Researcher: The target is the DNA repair protein RadC from Bacillota, possibly a single domain: MQNIDIVKVVMVREESLKTERFAIRSSRDADFVARRYLEGADREHFIVMMLDTKRVVNAIHTASIGSLDATIVHPREVYKAAILANASAIICAHNHPSGDHRPSEEDRQVTKRLVEAGLILGIDMLDHLVIGESDYTSLRSEGYM

The starting antibody Fv, numbered sequentially along each chain, is: VH: QVQLQESGPGLVKPSETLSLTCTVSGFSVSFNQNHWVRQAPGKGLEWLGVIILLGVTDYNTPFTSRLTISVDTSKNQFSLKLSSVTAADTAVYYCARLEPGANWHWGQGTLVTVSS VL: EIVLTQSPDFQSVTPKEKVTITCRASQSVRKNLHWYQQKPDQSPKLLIKHASELLSGIPSRFSGSGSGTDFTLTINSLEAEDAATYYCQQTRSDPRTFGQGTKLEIK

Structure prediction before any mutation:
């Protein structure tokens, strides 16, 4: 005898980041939002910023905390939030505990997989930022995506 | 190896639309960045704009009202249209791609002359 | 928009001499500054990326230095084939911009 669960899928607001509504026109704008969200983080966080058609960030989700690993930061985990938020596009970001903003080989490989998944899903992955202590690197600007 | 080839008319009349196509081989046009750059005779390089993914564009400010960059994934091509041209738009037009590791690849360039 | 100003605009140089070309950015571009060589009727050729990384196949007499707003391209022991126009380019922010160019001629 077996039960088959009938489920509902919902998004729940955890808390809110108080800020003016913000259109992302550059990687500098994206760094500002990501850095404010990551304020006080003492370990690596991989986050997803979900954008509407006007490039306004409407939701942010932490997809992973701890070591960045391609099996942990999987497209299904990143895009699950984006789909539920009805995002037209996403920007991903993560910090390094060292404060260094240079992308690792793992960062580049995760980025390639996420771009490919976004193309299939019709949710554009516009950039991936590596957030350092005082500066950031855009993988888009460096030709890694 | 990535190869880029510009094609299109070399002569365009004033007030008409300049139209160019860049054919990409060796790499998908949907990946990385597809740029247009031009150089007027005896002048420096001028970045016109970029297209990424399937239609995300950014244009240099002076061109936002006249410039359209588009992509055709079935032919692995990206294109430039510049409307309402004048003699000031006479230039060599280059397509270029930004690839992993900040490696730039340039086409050979094609001269477009705007003359009546 | 980040404006790149090169110096000098033009230089006539004796073979074997050291040549220095500078590029100043109107705001910091960190290391996202690249150097191109362009000979007449040719497309630009990337020489140096990220301020100081020499591309494969480029002669070791070329070198780059700098970070932030001030950058230098150096050609040690200039050769006749180095007569060209040199451009810096920033890729820190859009619109991506080029310097106005520095034309080198051989005496």
């Amino acid at each position: 005898m077996q039960n088959i669960d009938i489920v509902k899928v919902v998004m729940v607001r955890e808390e809110s980041l108080k800020t003016e509504r913000f259109a992302i026109r550059s990687s500098r704008d994206a760094d500002f939002v990501a850095r404010r969200y990551l304020e006080g983080a003492d370990r690596e966080h991989f986050i997803v910023m979900m954008l509407d058609t006007k490039r306004v960030v409407n939701a942010i989700h932490t997809a992973s905390i701890g070591s960045l690993d391609a099996t942990i930061v999987h497209p299904r985990e990143v895009y699950k939030a984006a789909i539920l938020a009805n995002a037209s596009a996403i920007i991903c970001a993560h910090n390094h505990p060292s404060g260094d903003h240079r992308p690792s080989e793992e960062d580049r490989q995760v980025t390639k997989r996420l771009v490919e998944a976004g193309l299939i899903l019709g949710i554009d992955m516009l950039d991936h930022l590596v957030i350092g202590e005082s500066d950031y690197t855009s993988l888009r600007s460096e030709g890694y995506m | 190896q990535v190869q880029l080839q510009e094609s299109g008319p070399g002569l365009v009349k004033p007030s008409e639309t300049l139209s160019l196509t860049c054919t990409v081989s060796g790499f998908s046009v949907s990946f990385n960045q597809n740029h247009w750059v031009r150089q007027a005779p005896g002048k420096g390089l001028e970045w016109l704009g970029v297209i990424i993914l399937l239609g995300v564009t950014d244009y240099n400010t002076p061109f936002t009202s006249r410039l359209t960059i588009s992509v055709d994934t079935s032919k692995n091509q990206f294109s430039l249209k510049l409307s309402s041209v004048t003699a000031a738009d006479t230039a060599v037009y280059y397509c270029a791609r930004l690839e992993p590791g900040a490696n730039w690849h340039w086409g050979q360039g094609t001269l477009v002359t705007v003359s009546s | 928009e980040i404006v790149l100003t090169q110096s000098p605009d033009f230089q006539s140089v004796t073979p074997k001499e050291k040549v220095t070309i500078t590029c100043r950015a109107s705001q910091s571009v960190r290391k996202n500054l690249h150097w191109y060589q362009q000979k007449p009727d040719q497309s630009p050729k990337l020489l140096i990326k990220h301020a100081s990384e020499l591309l494969s196949g480029i002669p070791s007499r070329f070198s780059g230095s700098g970070s932030g707003t001030d950058f230098t391209l150096t050609i040690n022991s200039l050769e006749a084939e180095d007569a060209a126009t040199y451009y810096c380019q920033q890729t820190r922010s859009d619109p991506r911009t080029f310097g106005q160019g520095t034309k080198l001629e051989i005496k």

Where do they meet?

Modeller: All structures and binding outcomes here are computed, not measured. Heavy-chain loops CDR-H1 and CDR-H2 cover a largely hydrophobic patch around target Val115, Leu119 and Leu126, while CDR-H3 lies along target Glu142 to Tyr144. The light chain reaches target Asp135, Tyr136 and Glu142.

Researcher: What does tyrosine in place of light-chain Arg96, in CDR-L3, do?

Modeller: Predicted binding is much stronger, making this the best design so far. Either residue only grazes target Ser141, and some light-chain packing elsewhere is lost, so the contacts do not explain the gain.

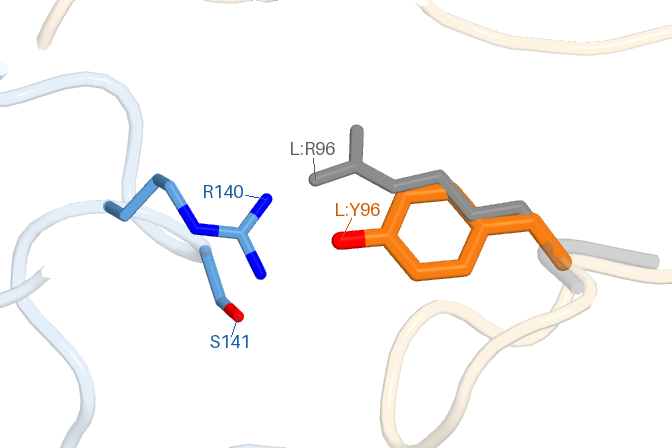
Tyrosine (orange, new) replaces light-chain Arg96 (gray, old), with target Arg140 and Ser141 in blue. Only one of the repeated predictions is pictured each time, with dashes for its possible hydrogen bonds; only those that persist from model to model count as bonds in the text.

Researcher: Building on that, what about phenylalanine in place of light-chain Asp94?

Modeller: The candidate is predicted to bind far more weakly. This CDR-L3 aspartate has no steady target contact, and with phenylalanine the complex cannot be placed reliably, leaving the cause unclear.

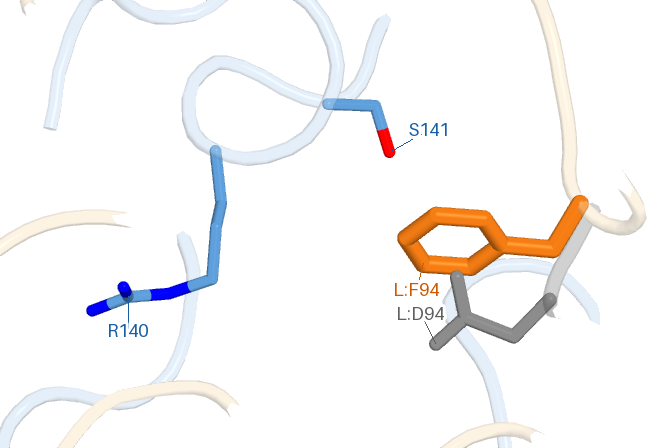
Phenylalanine replaces light-chain Asp94, with target Arg140 and Ser141.

Researcher: And glutamate in place of heavy-chain Phe31, in CDR-H1?

Modeller: Predicted binding is weaker. The ring rests against target Val115, Glu116 and Leu119, whereas glutamate finds no lasting partner and the binder shifts. A negative charge probably suits this greasy, partly acidic helix poorly.

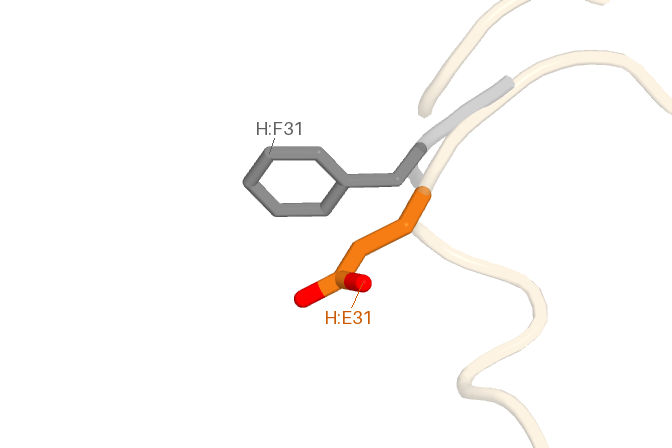
Glutamate replaces heavy-chain Phe31, with the old binder overlaid on the new pose and no target residue near enough to draw.

Researcher: What about asparagine in place of heavy-chain Leu53, in CDR-H2?

Modeller: That greatly weakens predicted binding. Leucine sits against target Leu119 and Asp124, while asparagine only skims target Val115, Leu119 and Met145. Heavy-chain Asn32 also loses a backbone hydrogen bond to target Met145. In this setting, looser packing may outweigh new light-chain contacts.

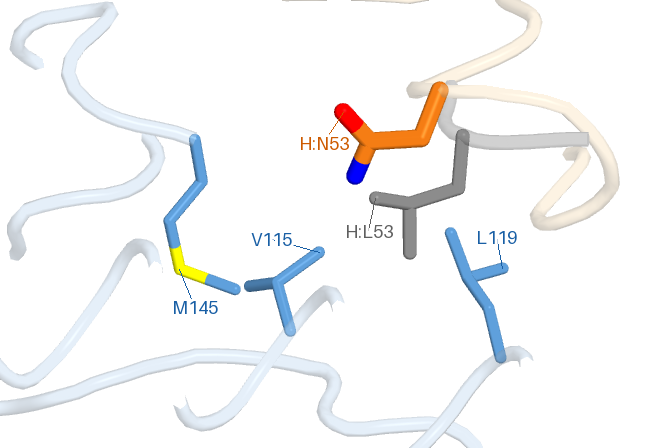
Asparagine replaces heavy-chain Leu53 near target Val115, Leu119 and Met145, with the old binder overlaid on the new pose.

Researcher: Suppose aspartate goes in place of light-chain Ser93, with phenylalanine in place of light-chain Asp94?

Modeller: Predicted binding is much weaker. The new aspartate hydrogen-bonds to target Ser27 and the ring meets target Arg140, but heavy-chain Phe31 loses its hold on the helix. The added phenylalanine is a suspect, given its result alone.

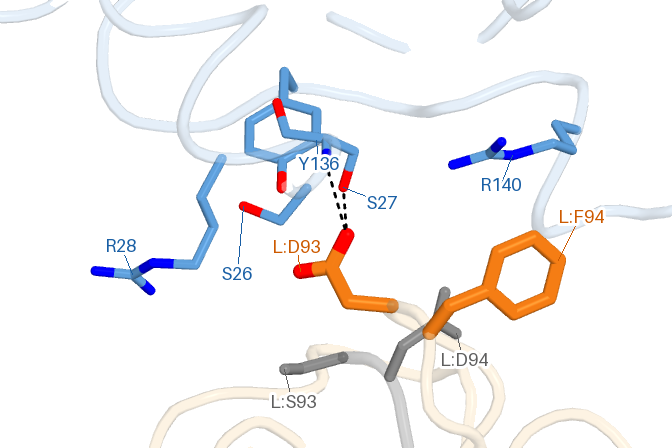
Aspartate and phenylalanine replace light-chain Ser93 and Asp94, with target Ser26, Ser27, Arg28, Tyr136 and Arg140.

Researcher: How does threonine in place of heavy-chain Glu99, in CDR-H3, fare?

Modeller: It is predicted to bind much more weakly. Both residues merely brush target Glu142 and Gly143. The effect may be indirect, since CDR-H1 loses contacts with target Val115, Glu116 and Met145 even as the light chain gains hydrogen bonds.

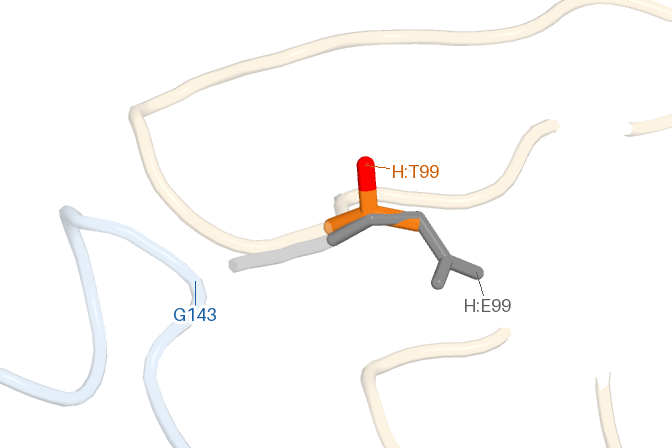
Threonine replaces heavy-chain Glu99, with target Gly143.

Researcher: And leucine in place of heavy-chain Ala102, in the same loop?

Modeller: Weaker binding is predicted. Both residues make the same backbone hydrogen bond with target Glu142, so the contacts offer no explanation.

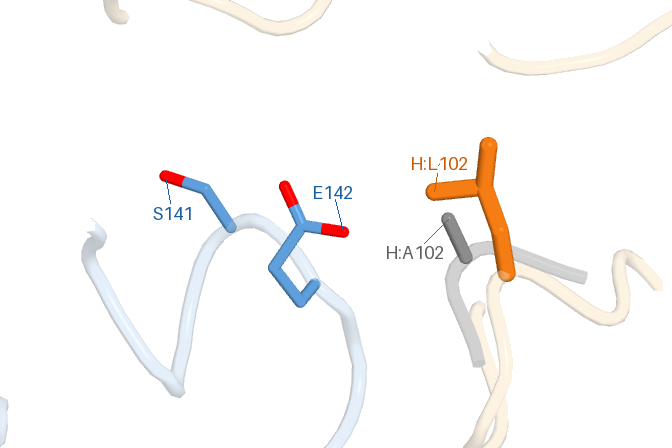
Leucine replaces heavy-chain Ala102, with target Ser141 and Glu142.

Researcher: What about glutamine in place of heavy-chain Pro100, plus tyrosine in place of heavy-chain Gly101?

Modeller: Predicted binding is far weaker. Proline lies against target Gly143 and Tyr144, and glycine bonds to the backbone of target Glu142. With both replaced, no dependable arrangement emerges. The loop's shape may be disturbed, though neither substitution can be singled out.

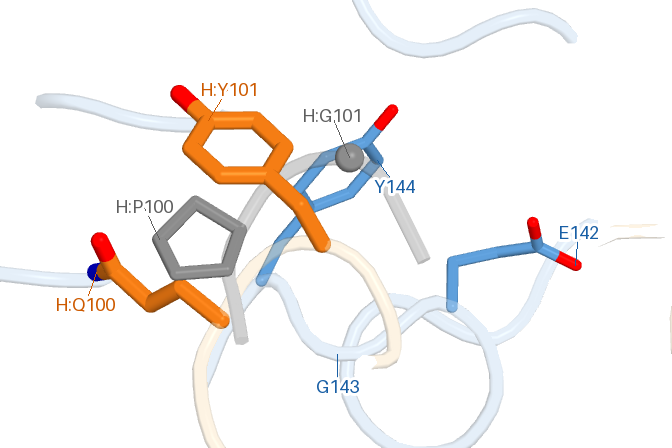
Glutamine and tyrosine replace heavy-chain Pro100 and Gly101, with target Glu142, Gly143 and Tyr144.

Researcher: And leucine in place of heavy-chain Phe31, with arginine back in place of light-chain Tyr96?

Modeller: This candidate is predicted to bind more weakly. Leucine scarcely reaches the helix that the ring covers, and arginine, like tyrosine, only grazes target Ser141. The earlier comparison favors tyrosine, so leucine's share is uncertain. The best design so far still carries just that tyrosine substitution.

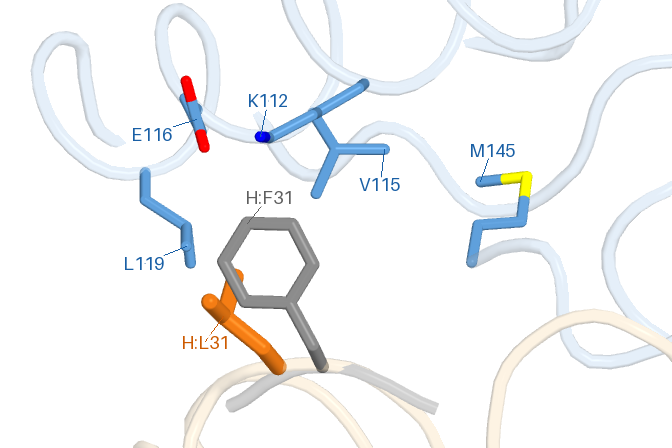
Leucine replaces heavy-chain Phe31, with target Lys112, Val115, Glu116, Leu119 and Met145.

Researcher: What happens with arginine in place of heavy-chain Gly55, phenylalanine in place of heavy-chain Ala102, and serine in place of light-chain Arg30?

Modeller: Predicted binding is stronger, and all three carry forward. Where glycine has no steady contact, the CDR-H2 arginine lies on target Leu119 and forms a salt bridge with target Asp124. Phenylalanine keeps the backbone bond to target Glu142. In CDR-L1, serine trades a salt bridge with target Asp135 for a hydrogen bond.

The binder also shifts: heavy-chain Asp58 pairs with the target's Arg55 and Arg140, while heavy-chain Phe31 leaves the helix. The new charge pairs plausibly help, but the gain belongs to the set.

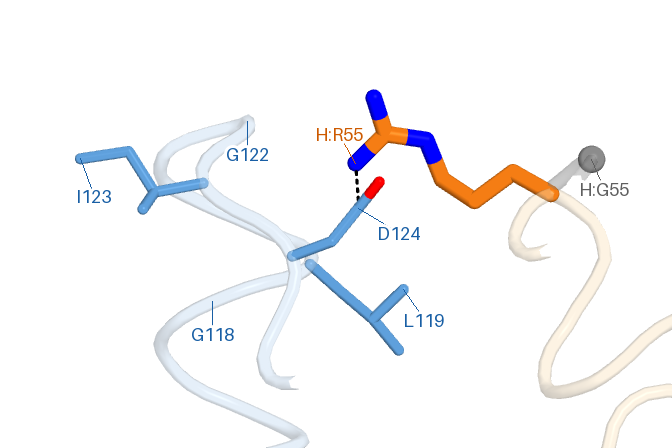
Arginine replaces heavy-chain Gly55, with target Leu119, Gly122 and Asp124 among the residues drawn.

Researcher: From there, what does asparagine in place of heavy-chain Gly101 do?

Modeller: Predicted binding is essentially unchanged, so glycine stays. The backbone bond to target Glu142 persists, and a new hydrogen bond from light-chain Arg92 to target Tyr136 brings no evident benefit.

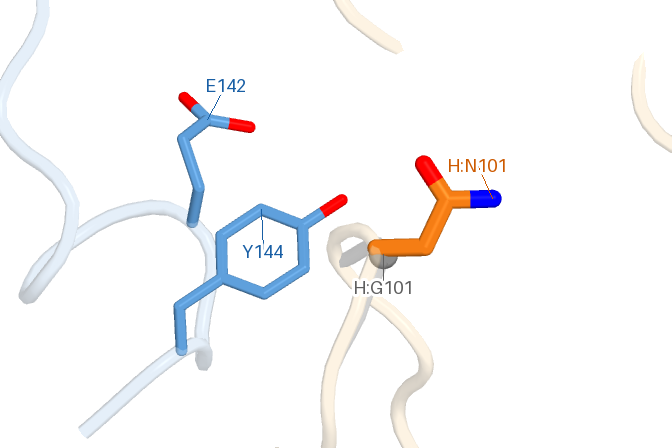
Asparagine replaces heavy-chain Gly101, with target Glu142 and Tyr144.

Researcher: How about asparagine in place of heavy-chain Leu53 together with aspartate in place of light-chain Ser93?

Modeller: The candidate is predicted to bind more tightly and becomes the best design so far. Serine hardly reaches target Ser26, whereas aspartate forms a salt bridge with target Arg28. Asparagine now nestles against target Val115 and Leu119, as leucine does. The shifted pose may accommodate it better than before, or the salt bridge may cover its cost; neither is isolated here.

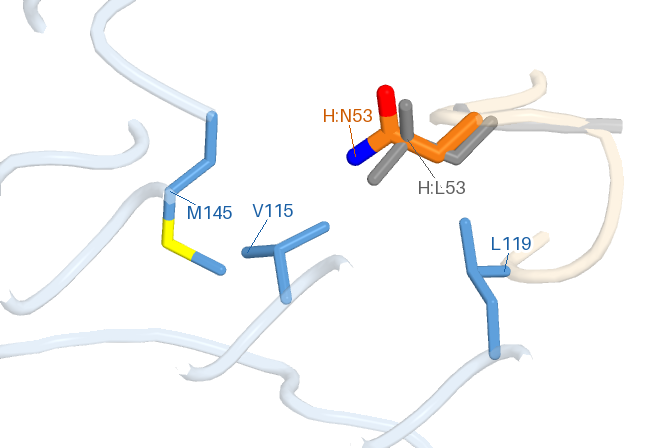
Asparagine replaces heavy-chain Leu53, with target Val115, Leu119 and Met145.

Researcher: And tyrosine in place of heavy-chain Gln33, in CDR-H1?

Modeller: Much weaker binding is predicted. Glutamine hydrogen-bonds to the backbone of target Arg140 and Met145, while the tyrosine candidate has no trustworthy placement. A bulky ring probably cannot reproduce the amide's bonds.

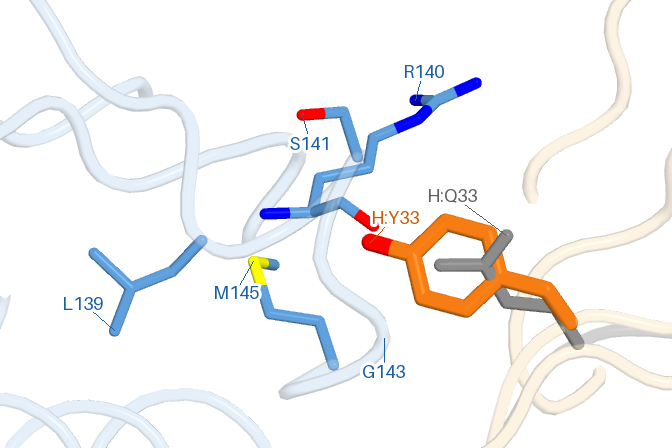
Tyrosine replaces heavy-chain Gln33, overlaid on the earlier design's pose near target Arg140, Gly143 and Met145.

Researcher: What about proline in place of heavy-chain Arg55, with asparagine in place of light-chain Ser30?

Modeller: The pair makes predicted binding far weaker. Asparagine keeps the hydrogen bond to target Asp135, but proline gives up arginine's contacts with target Leu119 and Asp124. Heavy-chain Asp58 also loses its bridge to target Arg55. That points toward proline without isolating it.

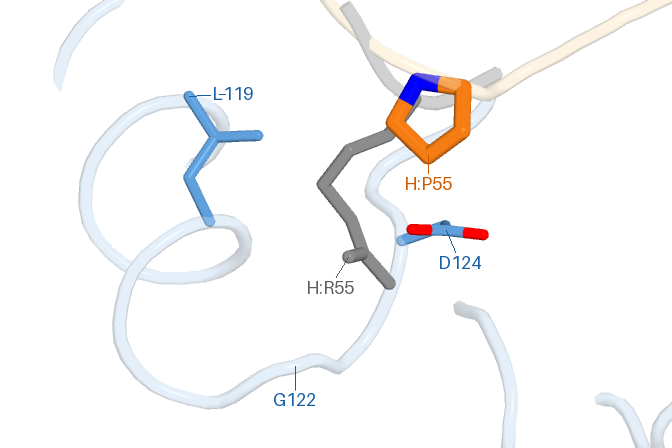
Proline replaces heavy-chain Arg55, with target Leu119, Gly122 and Asp124.

Researcher: Which candidate ranks highest overall?

Modeller: The one with heavy-chain Asn53, Arg55 and Phe102 and light-chain Ser30, Asp93 and Tyr96. It is predicted to bind far more tightly than the start, with a confidently modelled interface.

Its sequence is: VH: QVQLQESGPGLVKPSETLSLTCTVSGFSVSFNQNHWVRQAPGKGLEWLGVIINLRVTDYNTPFTSRLTISVDTSKNQFSLKLSSVTAADTAVYYCARLEPGFNWHWGQGTLVTVSS VL: EIVLTQSPDFQSVTPKEKVTITCRASQSVSKNLHWYQQKPDQSPKLLIKHASELLSGIPSRFSGSGSGTDFTLTINSLEAEDAATYYCQQTRDDPYTFGQGTKLEIK

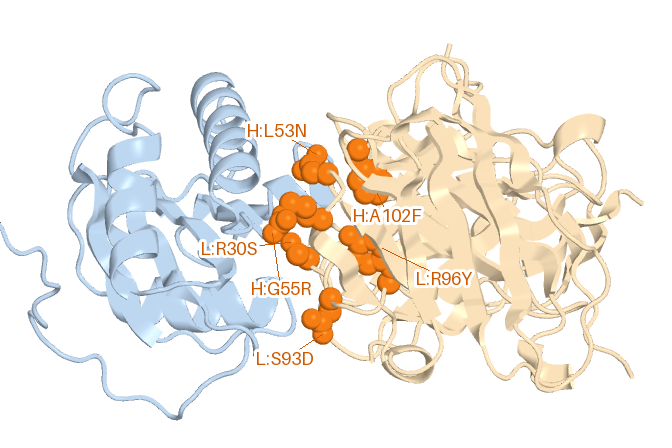
The whole complex shows the target in pale blue and the binder in pale orange, with side chains that differ from the start as orange spheres.

Researcher: So what does this target want from a binder?

Modeller: The predictions favor hydrogen bonds to the target's backbone from Arg140 to Met145, supplied by the amides of heavy-chain Asn32 and Gln33 and the backbone of heavy-chain positions 101 and 102, with heavy-chain Pro100 packed alongside. They also favor CDR-H2 packing around target Leu119 and, within combined substitutions, complementary charges: heavy-chain Arg55 against target Asp124, heavy-chain Asp58 against target Arg55 and Arg140, and light-chain Asp93 against target Arg28.

Light-chain Tyr96 and Asp94 and heavy-chain Glu99 are preferred to the alternatives tried, despite little direct contact. The predictions discourage tyrosine at heavy-chain 33, phenylalanine at light-chain 94, glutamate at heavy-chain 31 and leucine at heavy-chain 102. Asparagine at heavy-chain 53 is favored only in a combination where it stays packed against the helix.